Designing a nanobody against an Enterobacteriaceae tail fiber assembly protein

Target, tail fiber assembly protein (possibly a single domain): MNKAVLNNELIAIKAGVITIYNYDGETREYISTSTEYLAVGVGIPACSCLDAPVTHKAGYAICRSADFNSWEYVPDHRGEIIYSTETGESKEITAPGDYPENTTTIAR

Starting nanobody, numbered sequentially rather than by an antibody scheme: AVQLQASGGGFVQPGGSLRLSCAASGFTVSDYDMGWFRQAPGKEREFVSYIDSDDGSTYYEDSVKGRFTISRDNSKNTVYLQMNSLRAEDTATYYCAAIERHEDSPVVDLYWGQGTQVTVSS

Backbone model:
């Protein structure tokens, strides 16, 4: 299968296959790499891009930037237990991002 | 500045043939991928055919495959589109383009020439 050729609106002008990099619609976290077939006049899928993500870095998740133009490192605290500084309630972090406000990693 | 002029259009009956020419100036045609595109009134410009600058490989939109042939003559700095078995839906303004590839990207820049009208009517 031939490789697709795209115009600057990311619409195929020659049909073919293309490698895309998928990210989550809510967190923008990198999910997967896939190969897509594009017919003439078809654009790349939603929540995908043509540039490969940055390499893995310990302590960070790889996420698409808010302007969707680049990949960035986001602190990854998933699996850590945090505590409300007001109530002492504990929660496990399940998504990438900075620590929530009014929380501590120190139990009391 | 890239200059491209498509010519050879005209009126033709269904089943007929035409040969379009695209003469280039200001650059060497063999240094670029070259393509033919067409635009019917009220429609967006669409891909027709493509020739690779490196190995001369050719590619065609499905509806023209087997009927149209792209070629180039480097001595005349010209690209051609041989159109056979023409149909009413082939009626459009035909444009040639120089296609500039970019390293590590499937996205290209297109440099358009002036078009030539092809009208297929019974």
């Amino acid at each position: 299968m031939n490789k697709a050729v795209l115009n600057n609106e990311l619409i195929a002008i020659k049909a073919g296959v293309i490698t895309i990099y998928n990210y989550d619609g809510e967190t923008r976290e990198y999910i997967s790499t896939s190969t897509e077939y594009l017919a003439v006049g078809v654009g790349i899928p939603a929540c995908s891009c043509l540039d490969a993500p940055v390499t893995h870095k310990a302590g960070y998740a790889i996420c698409r930037s808010a302007d969707f133009n680049s990949w960035e490192y986001v602190p990854d605290h998933r699996g850590e237990i945090i505590y409300s500084t007001e109530t002492g309630e504990s929660k496990e972090i399940t998504a990438p991002g900075d620590y929530p406000e009014n929380t501590t990693t120190i139990a009391r | 500045a890239v200059q491209l002029q498509a010519s050879g259009g005209g009126f033709v009956q269904p089943g007929g043939s035409l040969r379009l020419s695209c003469a280039a100036s200001g650059f060497t045609v063999s240094d670029y991928d070259m393509g033919w595109f067409r635009q019917a009134p009220g429609k967006e410009r669409e891909f027709v055919s493509y020739i690779d600058s490196d190995d001369g490989s050719t590619y065609y939109e499905d509806s023209v495959k087997g009927r149209f042939t792209i070629s180039r003559d480097n001595s005349k700095n010209t690209v051609y589109l041989q159109m056979n078995s023409l149909r009413a839906e082939d009626t459009a303004t035909y444009y040639c383009a120089a296609i500039e590839r970019h390293e590590d990207s499937p996205v290209v820049d297109l440099y358009w020439g002036q078009g030539t009208q092809v009208t297929v009517s019974s």

All structures and binding changes here are computer predictions, not measurements.

1. In the binder's CDR3 loop, Leu110 rests against target Ile13. What does Leu110→Val do?

Result: Predicted affinity falls, and the mutant has no reliable placement on the target. Valine may be too short to reach Ile13. The starting design remains the incumbent, the best so far and the basis of the next mutant.

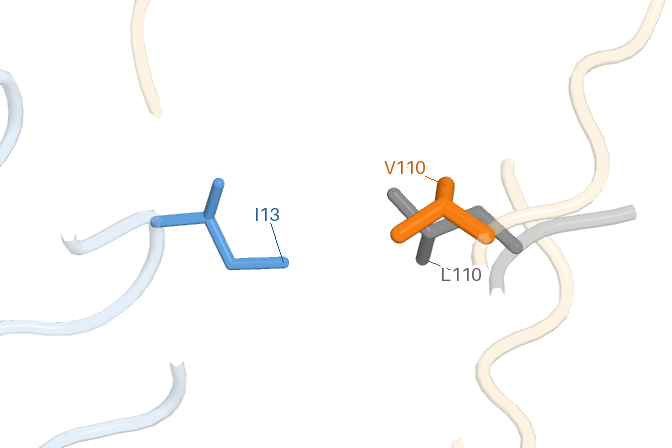
Leu110→Val near target Ile13, with the old side chain gray, the new one orange and the target's residues blue. Throughout, dashed lines are the polar contacts of just the one model drawn; the text follows the consensus of the predictions, so the two can differ.

2. Tyr59, in the binder's CDR2, lies against target Lys14. How does Tyr59→His fare?

Result: The substitution is predicted to be helpful, and this mutant becomes the incumbent. His59 makes no lasting contact, binder Phe47 leaves target Ile13, and binder Pro106 leaves target Leu50. These contacts do not explain the gain.

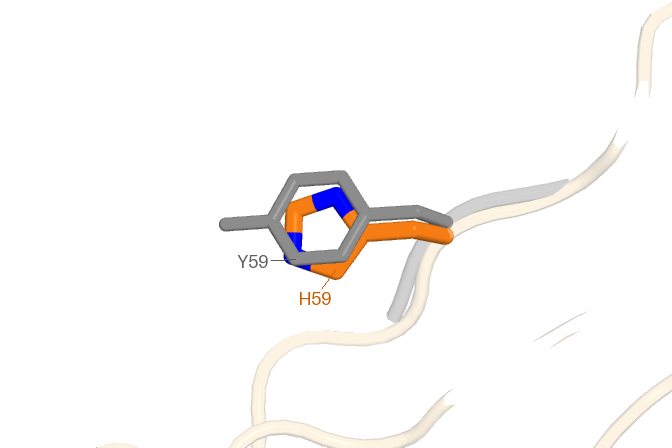
Tyr59→His, with the old binder laid onto the new pose and no target residue near enough to draw.

3. In CDR3, Val107 touches target Leu6, while Val108 touches target Val5 and forms a backbone hydrogen bond with Leu6. What follows from Val107→Met and Val108→Met?

Result: Predicted affinity falls sharply, and no dependable complex emerges. Long side chains may crowd the paired backbones, though either substitution could be responsible.

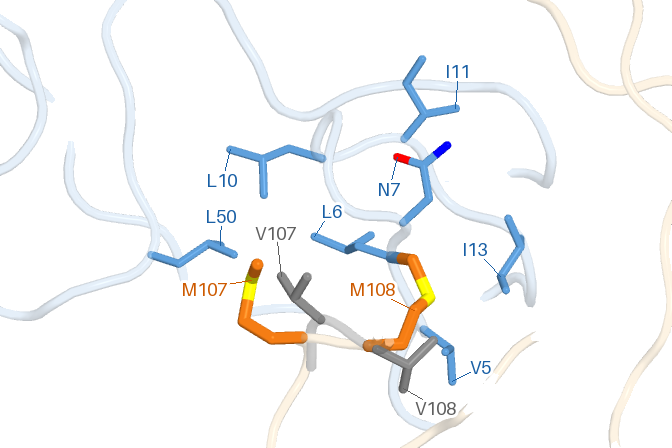
Val107→Met and Val108→Met among target residues including Val5, Leu6 and Leu10.

4. Binder Pro106 contacts target Ile18 and pairs its backbone with target Leu6; binder Leu110 now only grazes target Ile13. What about Pro106→Ala with Leu110→Gln?

Result: This mutant is expected to be a much weaker binder, and its position is uncertain. Losing proline's stiffness or putting a polar amide beside Ile13 could each be costly.

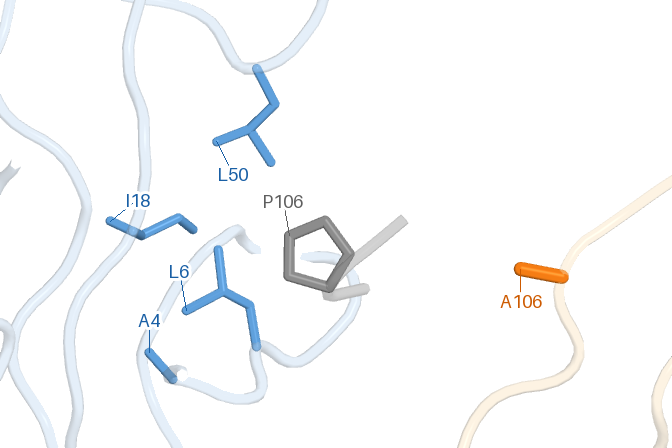
Pro106→Ala laid onto the earlier pose, with target Ala4, Leu6, Ile18 and Leu50.

5. Asp109 in CDR3 just brushes target Asn8. What is the effect of Asp109→Leu?

Result: It is predicted to be very harmful, leaving no clear binding mode. So faint a contact does not account for the loss; aspartate may instead support the loop's shape.

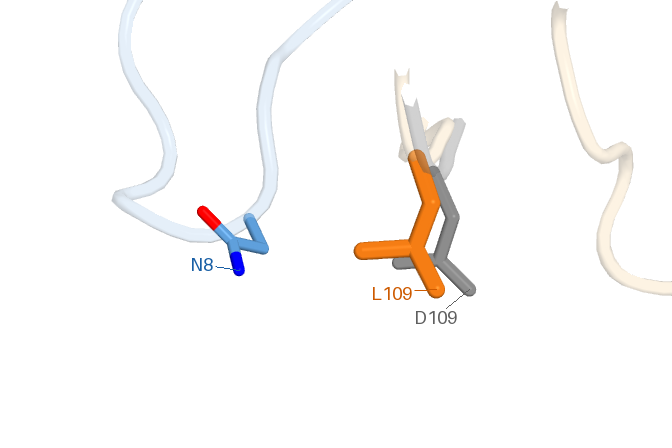
Asp109→Leu beside target Asn8.

6. Binder Pro106, Val107 and Val108 run along target Val5, Leu6 and Ile18. How do Pro106→Thr, Val107→Ile and Val108→Ala perform together?

Result: Predicted affinity falls steeply, and the mutant cannot be placed with confidence. The backbone pairing may be disturbed, but no single substitution can be blamed.

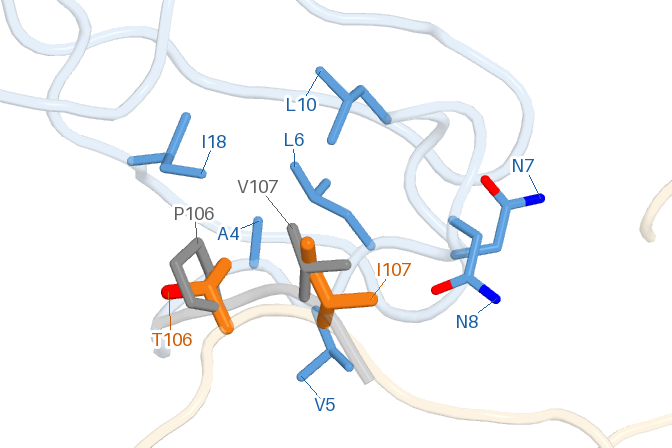
Pro106→Thr and Val107→Ile near target residues including Leu6, Leu10 and Ile18.

7. Val29 in CDR1 and Ile99 and Arg101 in CDR3 have no consistent target contact. What happens with Val29→Ile, Ile99→Phe and Arg101→Asp?

Result: A far weaker binder is expected, with no settled pose. Contacts offer no explanation, although added bulk or the reversed charge might reshape the loops.

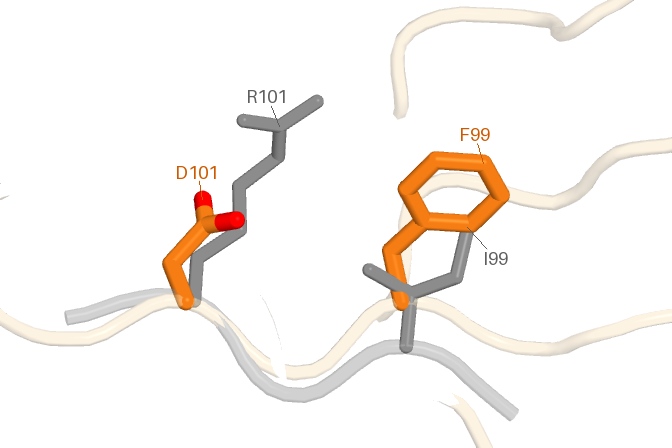
Ile99→Phe and Arg101→Asp, with no target residue close enough to show.

8. Binder Asp109 still sits at the edge of target Asn8. How does Asp109→Met compare with the incumbent?

Result: Predicted affinity falls a long way, and the complex is poorly defined. Both leucine and methionine fare badly, suggesting that this position needs something small, polar or charged.

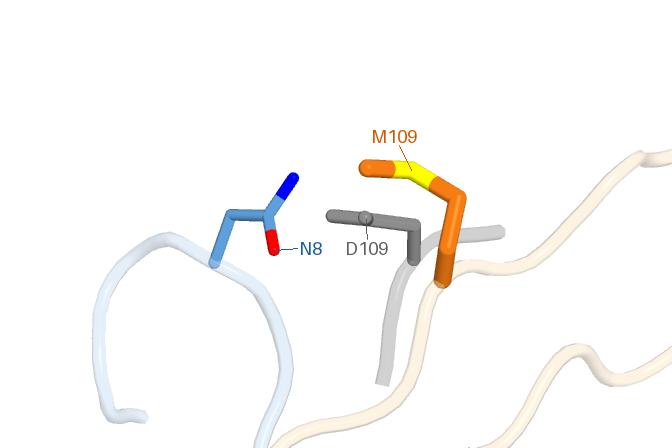
Asp109→Met beside target Asn8.

9. Binder Pro106 meets target Leu6 and Ile18, binder Val107 also meets Leu6, and binder Leu110 skims target Ile13. What do Pro106→Gly, Val107→Ala and Leu110→Met do?

Result: The set is predicted to be strongly harmful and gives no trustworthy pose. A floppier loop with less hydrophobic surface is a plausible cause.

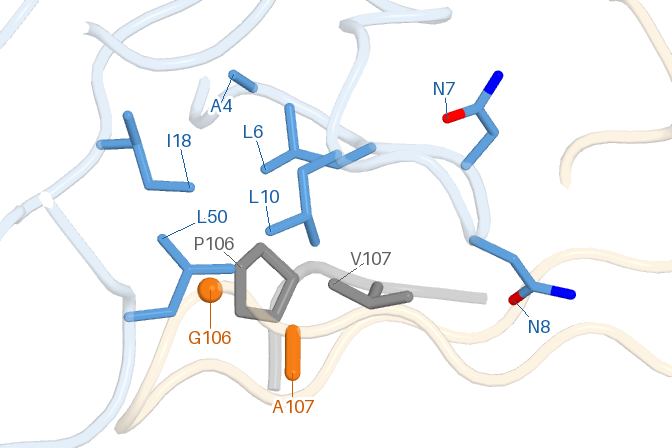
Pro106→Gly and Val107→Ala near target residues including Leu6, Ile18 and Leu50.

10. Binder His59 has no stable partner, while binder Val107 and Val108 lie along target Val5 and Leu6. What comes of His59→Tyr, Val107→Ile and Val108→Ala?

Result: Predicted affinity rises, making this mutant the incumbent. Tyr59 hydrogen-bonds to target Asn2 and leans on Lys14, Ile107 reaches target Leu10 and Leu50, and Ala108 keeps the backbone bond to Leu6. Binder Arg101, Pro106 and Leu110 gain contacts with target Val5, Leu6 and Asn7, respectively. The loop may sit more snugly, though no substitution earns credit alone. Mutant 6 shares Ile107 and Ala108, which casts suspicion on its Thr106, but it also differs at position 59.

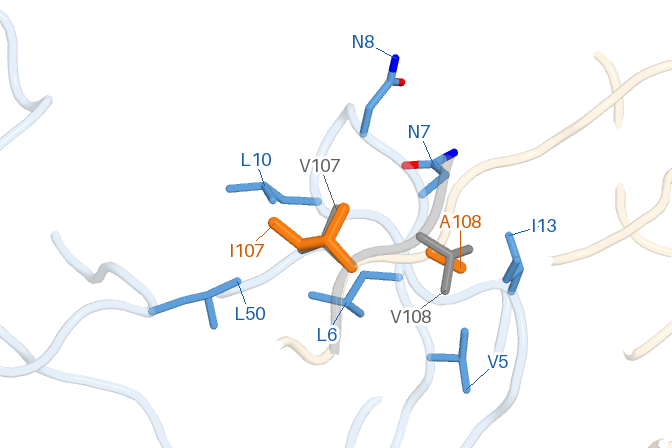
Val107→Ile and Val108→Ala among target residues including Val5, Leu6, Leu10 and Leu50.

11. Binder Ile107 presses on target Leu10 and Leu50, and binder Leu110 on target Asn7 and Ile13. What about Ile107→Val with Leu110→Phe?

Result: This mutant is expected to be a stronger binder and takes over as incumbent. Val107 touches the target only lightly, while Phe110 covers Asn7 and Ile13. Binder Phe47 regains Ile13 as binder Ile99 loses its hold there; binder Tyr50 gains target Val5, and binder Glu44 nears the like-charged target Glu9. The aromatic ring may fill this surface better, but its effect is not isolated.

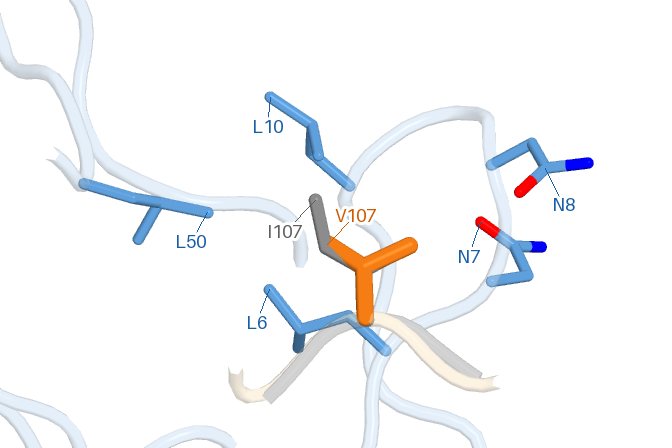
Ile107→Val with target Leu6, Asn7, Asn8, Leu10 and Leu50.

12. In CDR2, Asp52 forms a salt bridge with target Lys14, and Tyr59 lies across target Lys14, Ala15 and Val40. How do Asp52→Glu and Tyr59→Asp fare?

Result: Predicted affinity falls heavily. Glu52 keeps the bridge, but Asp59 hardly reaches Lys14. Binder Phe47 and Tyr50 lose target Ile13, and Tyr50 also target Val5, although binder Phe37 and Val107 gain contacts. Extra negative charge apparently cannot replace the lost aromatic packing.

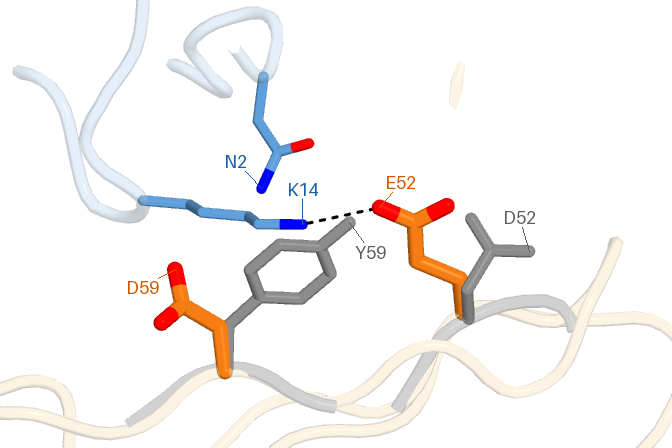
Asp52→Glu and Tyr59→Asp near target Asn2 and Lys14, with the old binder laid onto the new pose.

13. Tyr50 in CDR2 spans target Val5, Ile13 and Lys14. What does Tyr50→Pro do?

Result: The substitution is predicted to be severely harmful, with no convincing complex. Proline removes a broad ring and may also distort the binder's backbone.

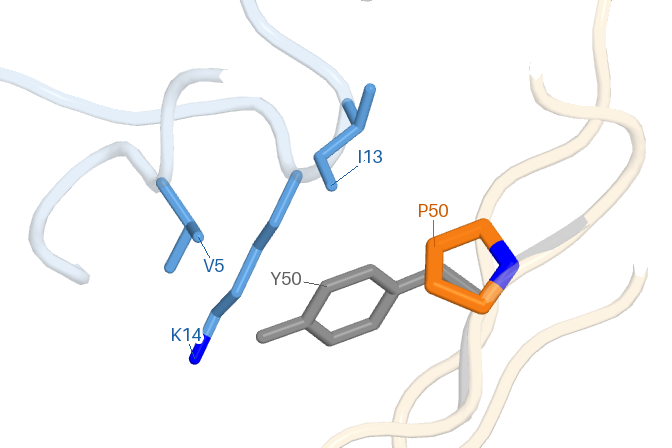
Tyr50→Pro laid onto the earlier pose, with target Val5, Ile13 and Lys14.

14. Binder Tyr59 covers target Lys14, Ala15 and Val40, while binder Ile99 grazes target Val5 and Ile13. What follows from Tyr59→Arg and Ile99→Trp?

Result: A much weaker binder is expected. Trp99 settles on Ile13 and binder Asp33 forms a salt bridge with Lys14, but Arg59 finds no steady partner. Binder Phe47 loses Ile13, and binder Tyr50 loses Val5. Lys14 may repel the arginine, or tryptophan may displace its neighbours.

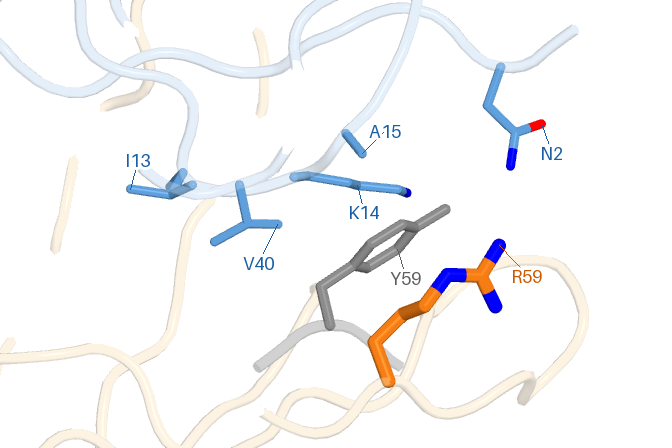
Tyr59→Arg with target Asn2, Ile13, Lys14, Ala15 and Val40.

15. Binder Asp52 pairs with target Lys14, binder Arg101 touches target Val5 near that like-charged lysine, and binder Phe110 covers target Asn7 and Ile13. What happens with Asp52→Trp, Arg101→Met and Phe110→Met?

Result: Predicted affinity falls sharply. Trp52 lies against Lys14 without a salt bridge, Met101 keeps Val5, and Met110 keeps only Ile13. Binder Tyr50 gains a hydrogen bond to Ile13's backbone but leaves Val5, and binder Ile99 replaces Phe47 on Ile13. The lost bridge and packing probably outweigh any relief from charge repulsion.

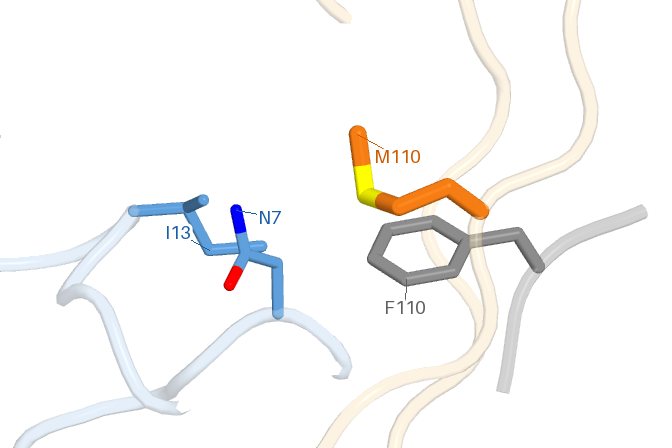
Phe110→Met beside target Asn7 and Ile13.

16. Binder Arg101 contacts target Val5, binder Ala108 pairs with target Leu6's backbone, and binder Phe110 meets target Asn7 and Ile13. How do Arg101→Thr, Ala108→Arg and Phe110→Tyr perform?

Result: Together they are predicted to be very harmful, and the pose becomes uncertain. Arginine may be too large for position 108, though the other substitutions could contribute.

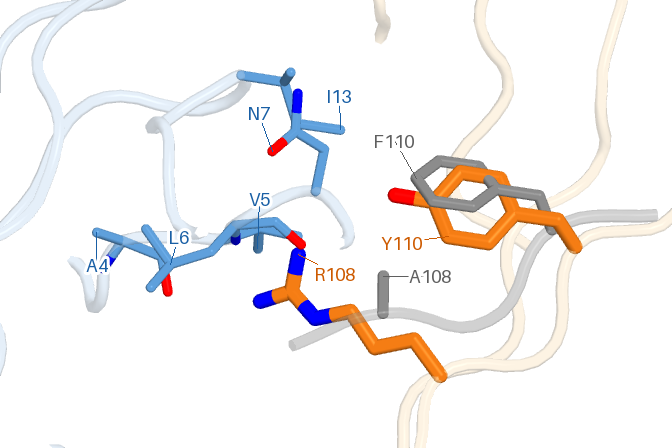
Ala108→Arg and Phe110→Tyr laid onto the earlier pose, near target residues including Val5, Leu6, Asn7 and Ile13.

The best design overall is mutant 11: AVQLQASGGGFVQPGGSLRLSCAASGFTVSDYDMGWFRQAPGKEREFVSYIDSDDGSTYYEDSVKGRFTISRDNSKNTVYLQMNSLRAEDTATYYCAAIERHEDSPVADFYWGQGTQVTVSS

It differs from the start only by Val108→Ala and Leu110→Phe, yet is expected to be a far stronger binder. Confidence in its modelled interface is moderate.

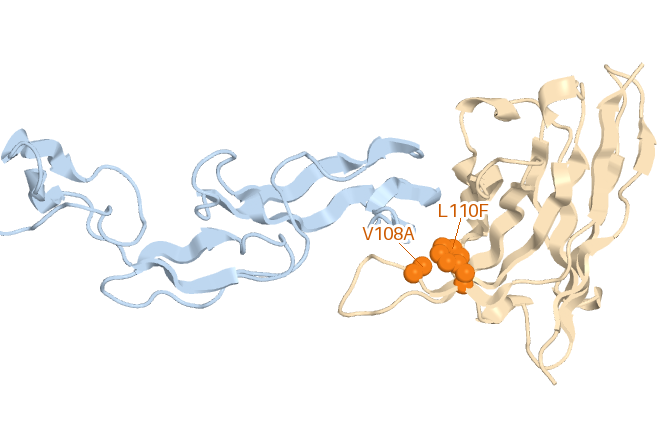
The final complex, with the target pale blue, the binder pale orange and side chains that differ from the start as orange spheres.

The predictions favor a CDR3 that pairs its backbone with target Leu6 through positions 106 and 108. They prefer proline at 106, against target Leu6, Ile18 and Leu50, with small alanine at 108 and phenylalanine at 110 over target Asn7 and Ile13. Position 107 accommodates valine or isoleucine, and 109 is best left as aspartate.

Elsewhere they favor aromatic rings at binder positions 47, 50 and 59 around target Ile13, Lys14 and Val40, with an acid at 52 for the salt bridge. The case for tyrosine at 59 is less firm, since histidine improves on it in the starting design.

They disfavor hydrophobic replacements at 109, valine at 110 and proline at 50. On the weaker evidence of combined substitutions, they also argue against replacing Pro106, placing long side chains at 108, putting a charge at 59 or removing the acid at 52.